# Side-chain swaps in a minibinder for NADH-quinone oxidoreductase subunit E 2

Our target is bacterial NADH-quinone oxidoreductase subunit E 2, or possibly one domain of it. The site we are looking at spans helices, loops and strands, and mixes aromatic and aliphatic side chains with charged ones.

Here is the target: MGAFKIQECHKKTIADICTYYKNEPGNLIKILYSAQREFGYLPEDVQREVARILNISVAKVYGVVSFYSFFTMTPKGKYPISVCMGTACYVRGAEKVLDELKSQLNIKVGGVTEDGKFSLDCLRCVGACGLAPVMLIGEKVYGRLEASKIKEILDSYE

And here is our starting binder, a helical protein of 77 residues: GMYVEDMMDMLEVAREEEELRKVARDLFNLLDYFKNDPEATREAIRRLKELIKDPKTLEMVKRYAPMFIRIFRILLQ

Computed backbone of the complex, before any changes:
Amino acid sequence: MGAFKIQECHKKTIADICTYYKNEPGNLIKILYSAQREFGYLPEDVQREVARILNISVAKVYGVVSFYSFFTMTPKGKYPISVCMGTACYVRGAEKVLDELKSQLNIKVGGVTEDGKFSLDCLRCVGACGLAPVMLIGEKVYGRLEASKIKEILDSYE
Amino acid sequence: GMYVEDMMDMLEVAREEEELRKVARDLFNLLDYFKNDPEATREAIRRLKELIKDPKTLEMVKRYAPMFIRIFRILLQ
């Protein structure tokens, strides 16, 4: 879908959120959560504006947003799919699972299907998980995935 | 802030089951990240014990405990 374009009304919303938390970098988590509630996700332009107002680096904001699965930088479909791409999952073939998802959904990572049914994103895994490869669809967890099972899993969603 | 402070802030603002599931996933990721840092682990456990003293938080944990246990088993096996 199209990229988010930050407007002056968005900048005012972000500024109001930051002001509510006294423009303190120590409230970054709460600020980002409030922004995510308002915008649905945290695109780069929102992250840059938060960084500007709090006088912290964009890299700091990006690091927090990308580290915690609590936050997302991509819009969501009706059934959001998150693929674990941590080291253990990568070694056990998460890339093949991700490639199969991209192919069957005809989207790239960060995309939403044309009908809005699925979105595709990656999540961070710490690499100690014996369940690799893992993905989440909505509230359901799928472990020990094989690319050959992806179509069957996706077909189970209306 | 500190990773523990981040988790506390997330628990303070989270209201939906999906958000709480994400907090649980981030907690497990941090525990694995800190498995060789006993000071951070002890502090994380202390903070979690404080959180369950709040009756609203304890009720949420009790309501969703089977879901967290299932997620824990899948992510850590």

The structures you will hear about are models, and every statement about binding is a prediction drawn from them, with nothing measured.

At the start, the binder's first helix lies against target I29, K30 and Y33, and its second runs past target F67, Y68, S69 and F70 toward L123 and V126. Each step makes a few swaps in the best binder so far, which we call the parent.

## Step 1: K22E, R25K, L75I

We begin with K22E, R25K and L75I, and get a large predicted loss. In the parent, binder K22 and R25 both hydrogen-bond to target S69, while binder L75 only grazes the target. Glutamate reverses the charge at 22, and lysine offers fewer hydrogen-bond donors than arginine. Either might matter, but the variant has no reliable pose to inspect. We keep the parent.

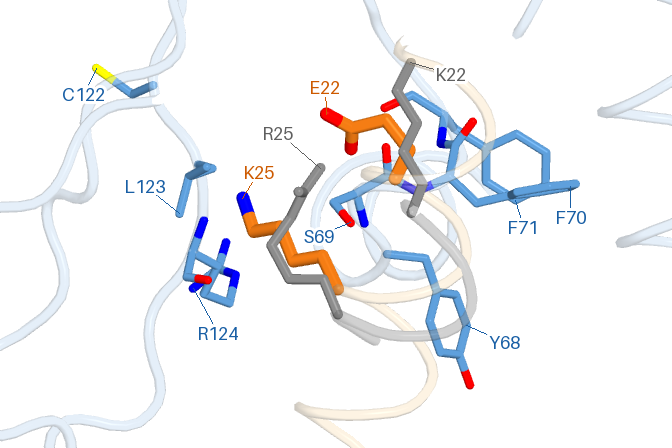
R25K and K22E on the parent's pose near target S69, F70 and L123, with old side chains gray, new ones orange and target residues blue. Each close-up shows one of several predicted models, with close polar atoms joined by dashes; a bond that most other predictions lack is treated as absent in the text.

## Step 2: E19R, I74L

With E19R and I74L, predicted affinity is much lower. Binder E19 rests against target Y33 and hydrogen-bonds to it, and binder I74 touches target L131 and V141. The model cannot place this variant with confidence. One possibility is that tyrosine's hydroxyl wants an acceptor at 19, which arginine does not supply.

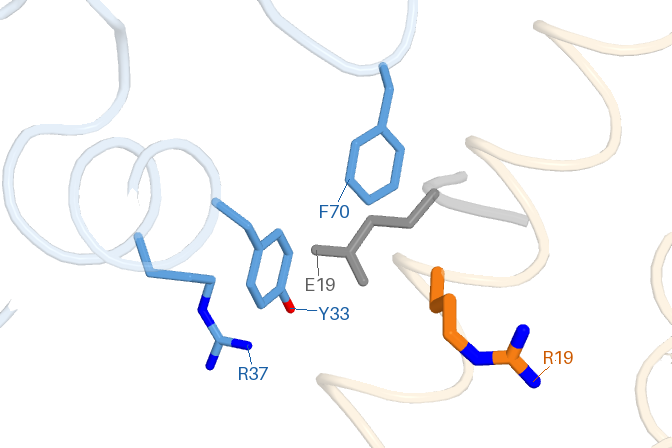
E19R, laid onto the parent's pose, with target Y33, R37 and F70.

## Step 3: D6M, E12W, Q77Y

D6M, E12W and Q77Y are predicted to diminish binding sharply. The parent's D6 hydrogen-bonds to target Y68, its E12 forms a salt bridge with target K30, and its Q77 bonds backbone to backbone with target G130. No dependable pose emerges, but methionine and tryptophan cannot reproduce what the acids do, a plausible cost.

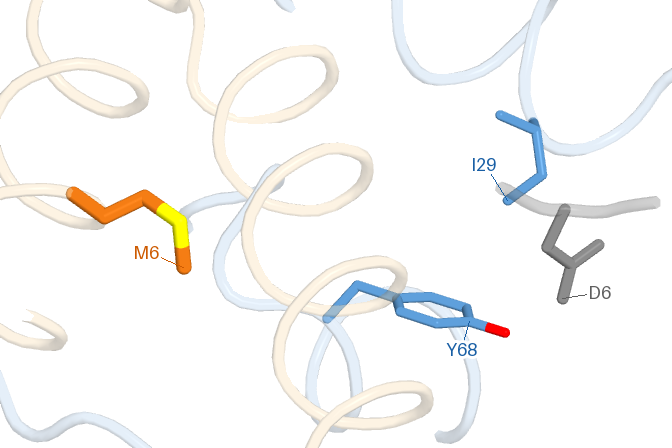
D6M beside target I29 and Y68, shown on the parent's pose.

## Step 4: D9L, R15V, E19I

Next come D9L, R15V and E19I, and predicted binding is greatly reduced. Binder D9 sits against target I29 and K30, while binder R15 only brushes target Y33. All the replacements are hydrophobic, and isoleucine cannot keep binder E19's hydrogen bond to that tyrosine. With the placement uncertain, this is only a candidate explanation.

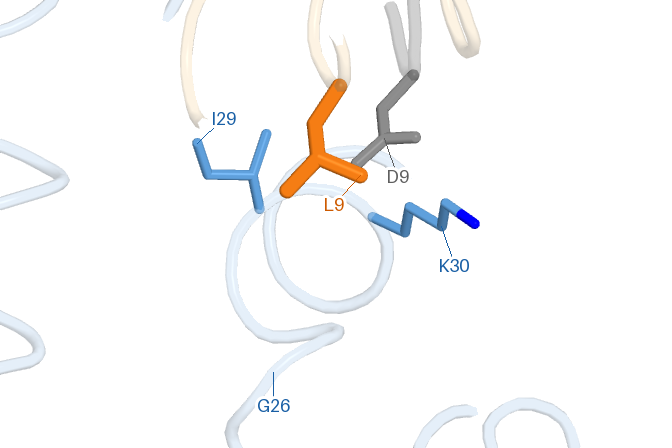
D9L with target G26, I29 and K30.

## Step 5: D26W, N29Q

The pair D26W and N29Q brings a large predicted loss. Binder D26 hydrogen-bonds to target S69 and to the backbone of S69 and F70; binder N29 leans on target V126. A small carboxylate suits the exposed backbone of a loop, and tryptophan probably cannot stand in for it. The variant finds no convincing pose.

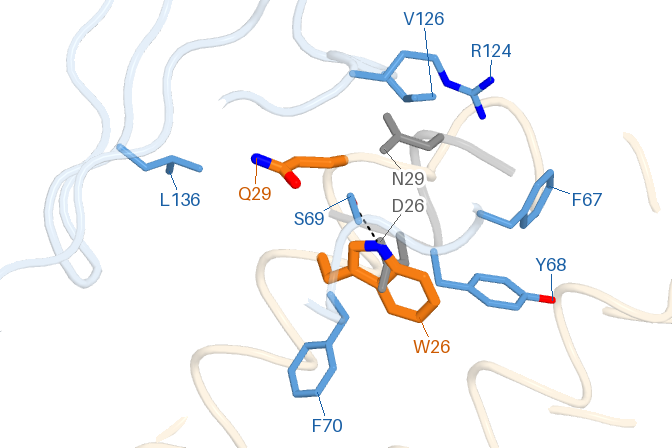
D26W and N29Q near target Y68, S69, F70 and V126.

## Step 6: M10R, R73K, L75F

For M10R, R73K and L75F, predicted affinity falls a long way. Binder M10 nestles among target I29, Y68 and F70, whereas binder R73 and L75 make little or no contact. The new arrangement is unresolved, though we can suspect that a charge is unwelcome in methionine's hydrophobic niche.

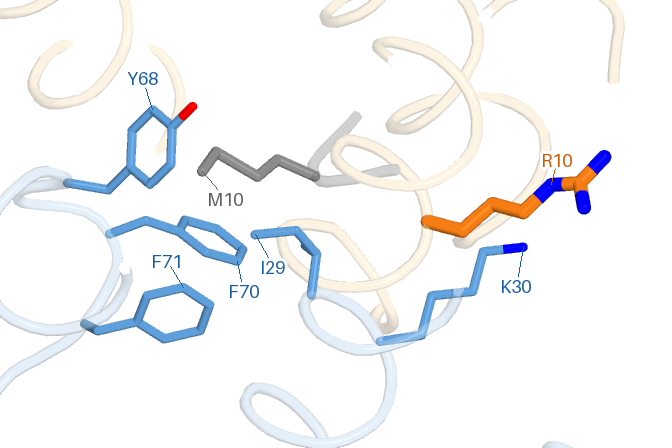
M10R on the parent's pose, among target I29, Y68 and F70.

## Step 7: M10I, R15L, R25K

Now take M10I, R15L and R25K: predicted binding is again much reduced, with no trustworthy pose. Isoleucine keeps position 10 hydrophobic, but it branches near the backbone and may fit the niche less well than flexible methionine. We have also replaced binder R25, which lies against target L123 and L136, so we cannot separate the causes.

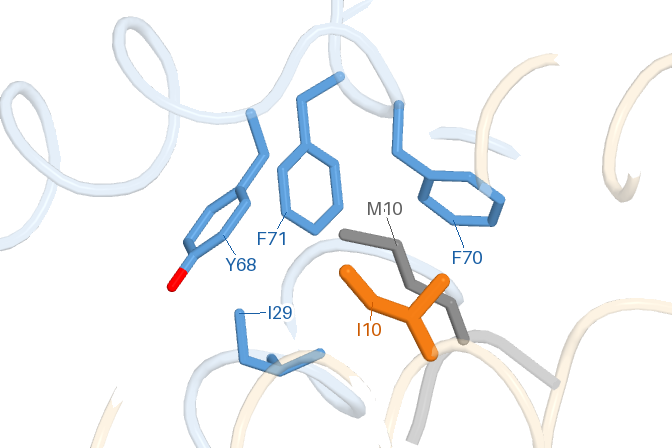
M10I with target I29, Y68, F70 and F71.

## Step 8: R15E, K22V, R25K

R15E, K22V and R25K give a predicted loss, a plain one this time. The parent's K22 extends along target S69 and F70, and valine may be too short to cover them, although it removes a like charge near target K76. The model leaves the pose in doubt, so we learn little about any one swap.

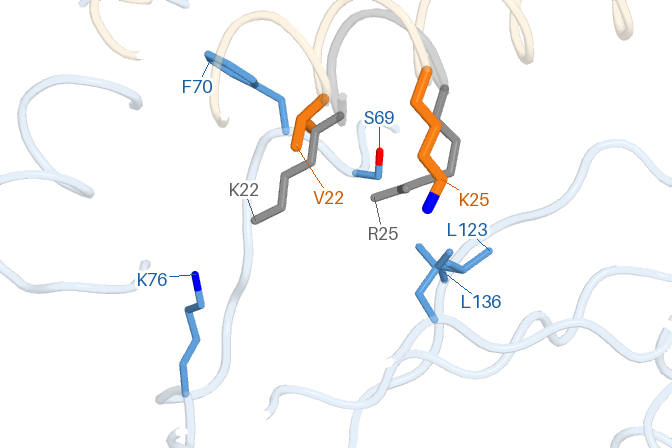
K22V and R25K, placed on the parent's pose, near target S69, F70, K76 and L123.

## Step 9: E19W, K22M, D26Q

Together, E19W, K22M and D26Q are predicted to diminish binding greatly. These binder positions hold hydrogen bonds to target Y33 and the S69 loop. Glutamine is still polar, but it is longer than aspartate and neutral, so it may miss the loop's backbone. There is no firm pose to check that against.

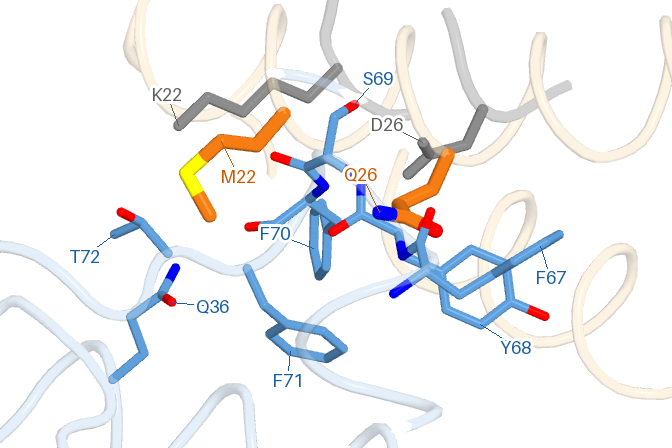
D26Q and K22M on the parent's pose, along target F67 to T72.

## Step 10: A14E, D26F

With A14E and D26F we see a large predicted loss. Binder A14 touches target F70, so glutamate would bring charge toward an aromatic ring, and phenylalanine at 26 has no side-chain hydrogen bonds to offer. The variant cannot be positioned reliably, as with every replacement of binder D26 so far.

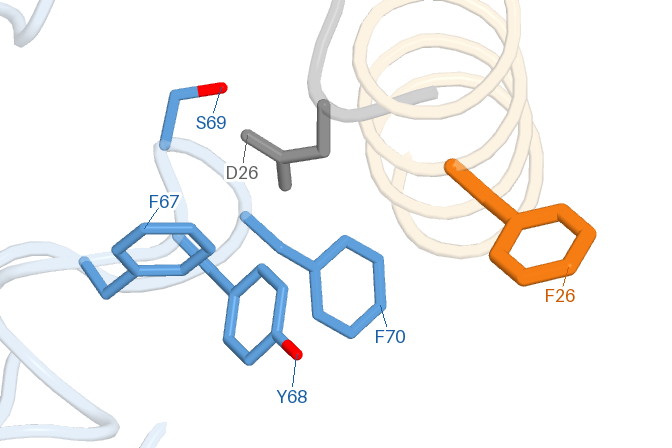
D26F against target F67, Y68, S69 and F70, using the parent's pose.

## Step 11: D9F, D32Y

Predicted affinity is far lower with D9F and D32Y. Binder D9 lies against target I29 and K30, and binder D32 against target V126. Rings might seem good partners for those aliphatic surfaces, yet no clear pose results. Perhaps they are too bulky here.

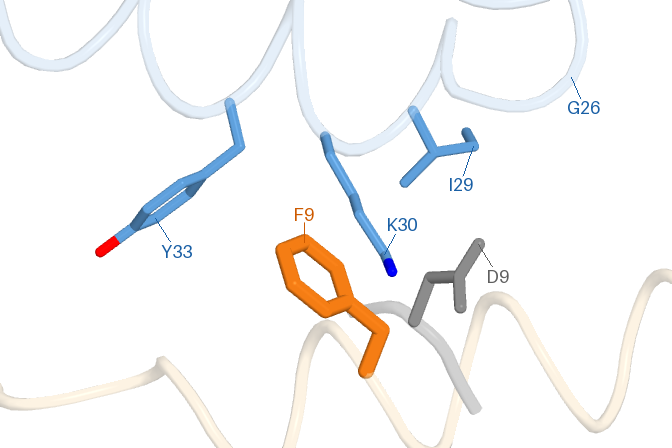
D9F near target G26, I29, K30 and Y33.

## Step 12: M10L, E12L

M10L and E12L leave predicted binding reduced. Leucine at 12 gives up the salt bridge to target K30, and leucine at 10 changes the shape presented to target I29, Y68 and F70. Either could be responsible, and the pose is unsettled. Our parent is still the starting design.

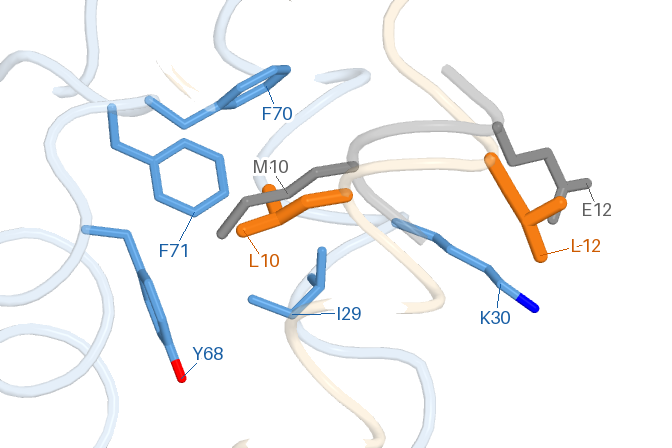
M10L and E12L with target I29, K30, Y68 and F70.

## Step 13: E19D, R21Y, K22R

E19D, R21Y and K22R produce a predicted gain. Binder D19 keeps the hydrogen bond to target Y33 and now also touches target F70. Binder Y21 trades a salt bridge with target E139 for hydrophobic contact with target V134, L136 and V141. Binder R22 stays against target S69 and F70, bonding to the S69 backbone and reaching target S82.

The pose shifts too: binder M7 meets target Y68 and binder E18 meets target L136, while binder A14 leaves target F70 and binder V13 loses its backbone bond to target Y33. Keeping an acid at 19 and a long base at 22 may be what matters, though no swap is isolated. This becomes the parent.

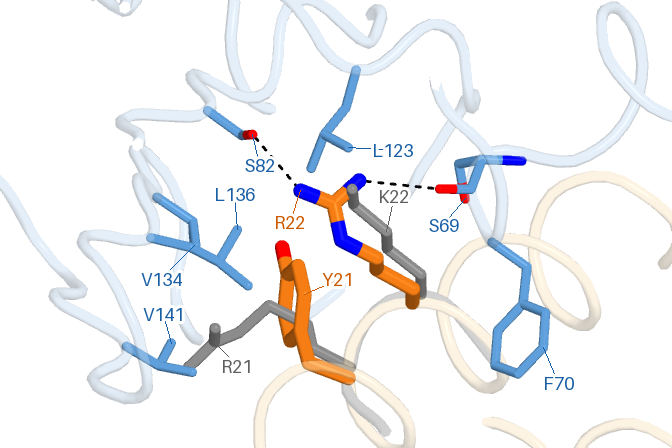
K22R and R21Y, with the old binder laid onto the new pose, near target S69, S82, V134, L136 and V141.

## Step 14: R15W, V23A

On that background, R15W and V23A are predicted to diminish binding severely. Tryptophan removes the like-charge pairing of binder R15 with target R37, but alanine shrinks a side chain that rests on target F70. Lost packing is a reasonable guess, given no credible pose. The parent stays.

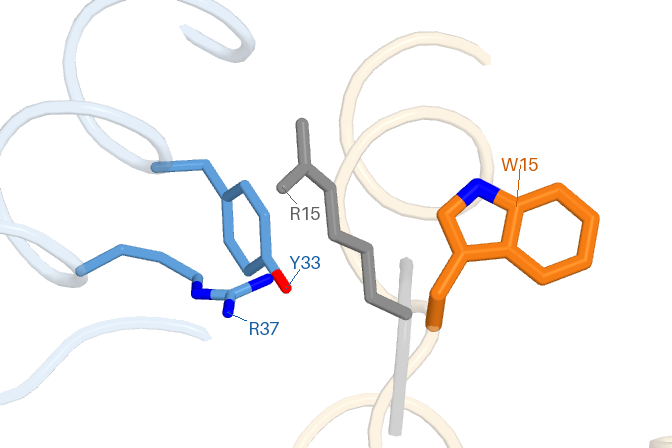
R15W on the parent's pose, beside target Y33 and R37.

## Step 15: R15Y, E16D

With R15Y and E16D, predicted binding is improved. Binder Y15 lies against target R37 and makes a backbone hydrogen bond to target Y33. Binder E16 was close to target E139, and the shorter D16 has no lasting contact. Relief of repulsion at both positions may explain the result. The pose moves again, and binder E18 and Y21 give up hydrophobic contacts. We carry both swaps forward.

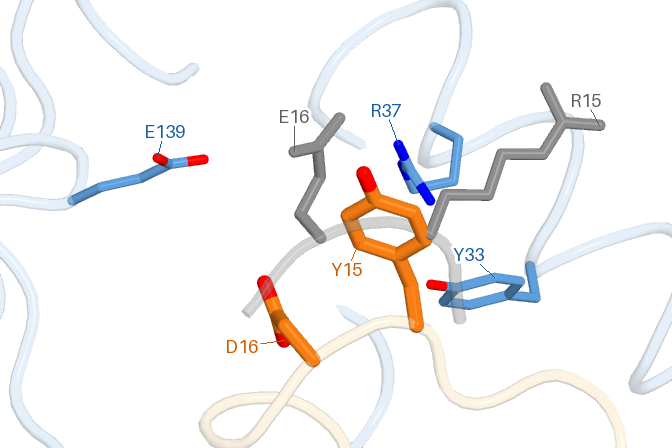
R15Y and E16D with target Y33, R37 and E139.

## Step 16: M7E, Y21I, L75E

M7E, Y21I and L75E make predicted affinity much lower, and the variant has no secure placement. In this parent, neither Y21 nor L75 holds a steady contact, but binder M7 touches target Y68. Glutamate may spoil that packing, or the new charges may disturb the binder's own fold.

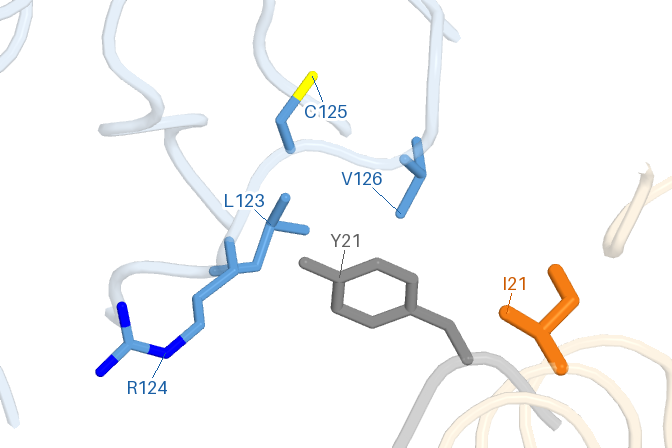
Y21I near target L123, R124, C125 and V126.

## Step 17: D9E, L30K, L75I

D9E, L30K and L75I come out as a large predicted loss. Binder E9 still meets target I29 and K30, and binder I75 stays clear of the target. The binder's K30 keeps leucine's contact with target F67 and adds target Y68. The contacts alone don't explain the loss, though placing a charge against aromatic rings could be costly. We keep the parent.

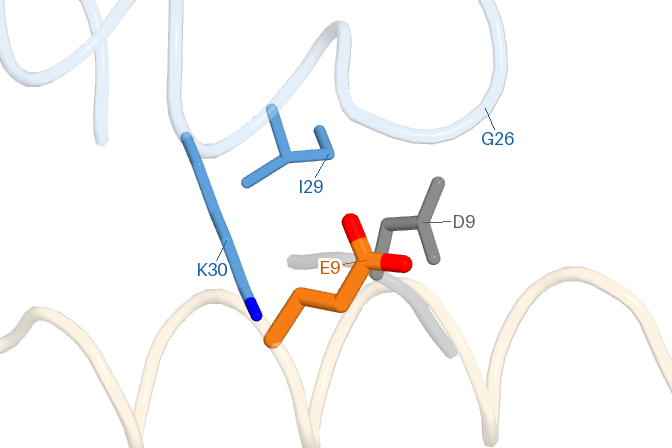
D9E with target G26, I29 and K30.

## Step 18: Y15E, V23I, P66R

Y15E, V23I and P66R are predicted to boost binding greatly. Binder E15 rests on target Y33 and forms a salt bridge with target R37, where tyrosine only lay alongside. Binder I23 keeps the contact with target F70 using a larger side chain. Position 66 has no steady contact before or after, though replacing proline could help its helix.

Charge pairing and fuller packing are both plausible contributors. Remember that glutamate at 15 also appears in step 8's predicted loss, so its value may depend on the other swaps and the pose. This variant becomes the parent.

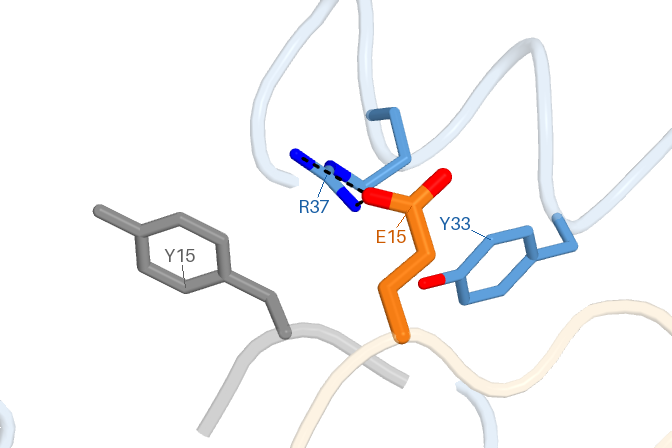
Y15E with target Y33 and R37, the old binder laid onto the new pose.

## The resulting design

Step 18 gives our best design, with a confidently modeled interface and predicted affinity far higher than at the start. It carries R15E, E16D, E19D, R21Y, K22R, V23I and P66R.

Its sequence is: GMYVEDMMDMLEVAEDEEDLYRIARDLFNLLDYFKNDPEATREAIRRLKELIKDPKTLEMVKRYARMFIRIFRILLQ

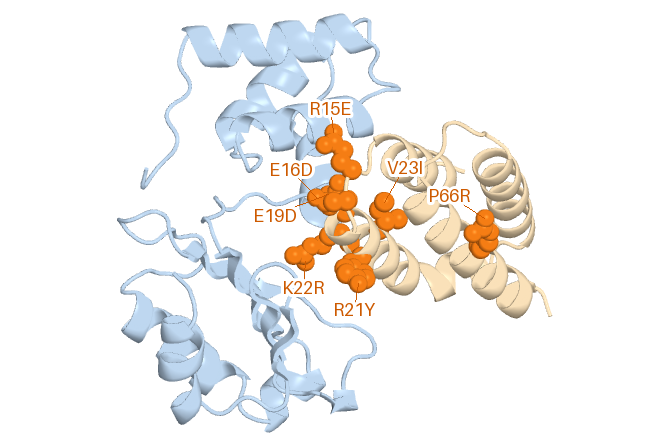
The whole final complex, with the target pale blue, the binder pale orange and side chains that differ from the start as orange spheres.

## What this target wants

The predictions favor a hydrophobic center on the binder's first two helices. Binder M10, V13 and I23 gather around target F70, while binder Y3 and L30 cover target F67. They favor methionine at 10 and a substantial aliphatic side chain at 23.

Around that center, they favor well-placed acids. Binder D26 bonds to the target's S69 and F70 loop, binder D6 to target Y68, and binder D19 to target Y33. Binder E12, E15 and E18 pair with target K30, R37 and K76, respectively. Position 22 seems to need a long basic side chain along target S69 and F70, and position 9 does best as aspartate.

The models argue against putting charge at 7, 10 or 30, shrinking 23, or replacing the acids at 6, 9, 12, 19 and 26 with hydrophobic groups. Because every step changes several residues, take these as inferences about what the predictions favor, each still to be tested on its own.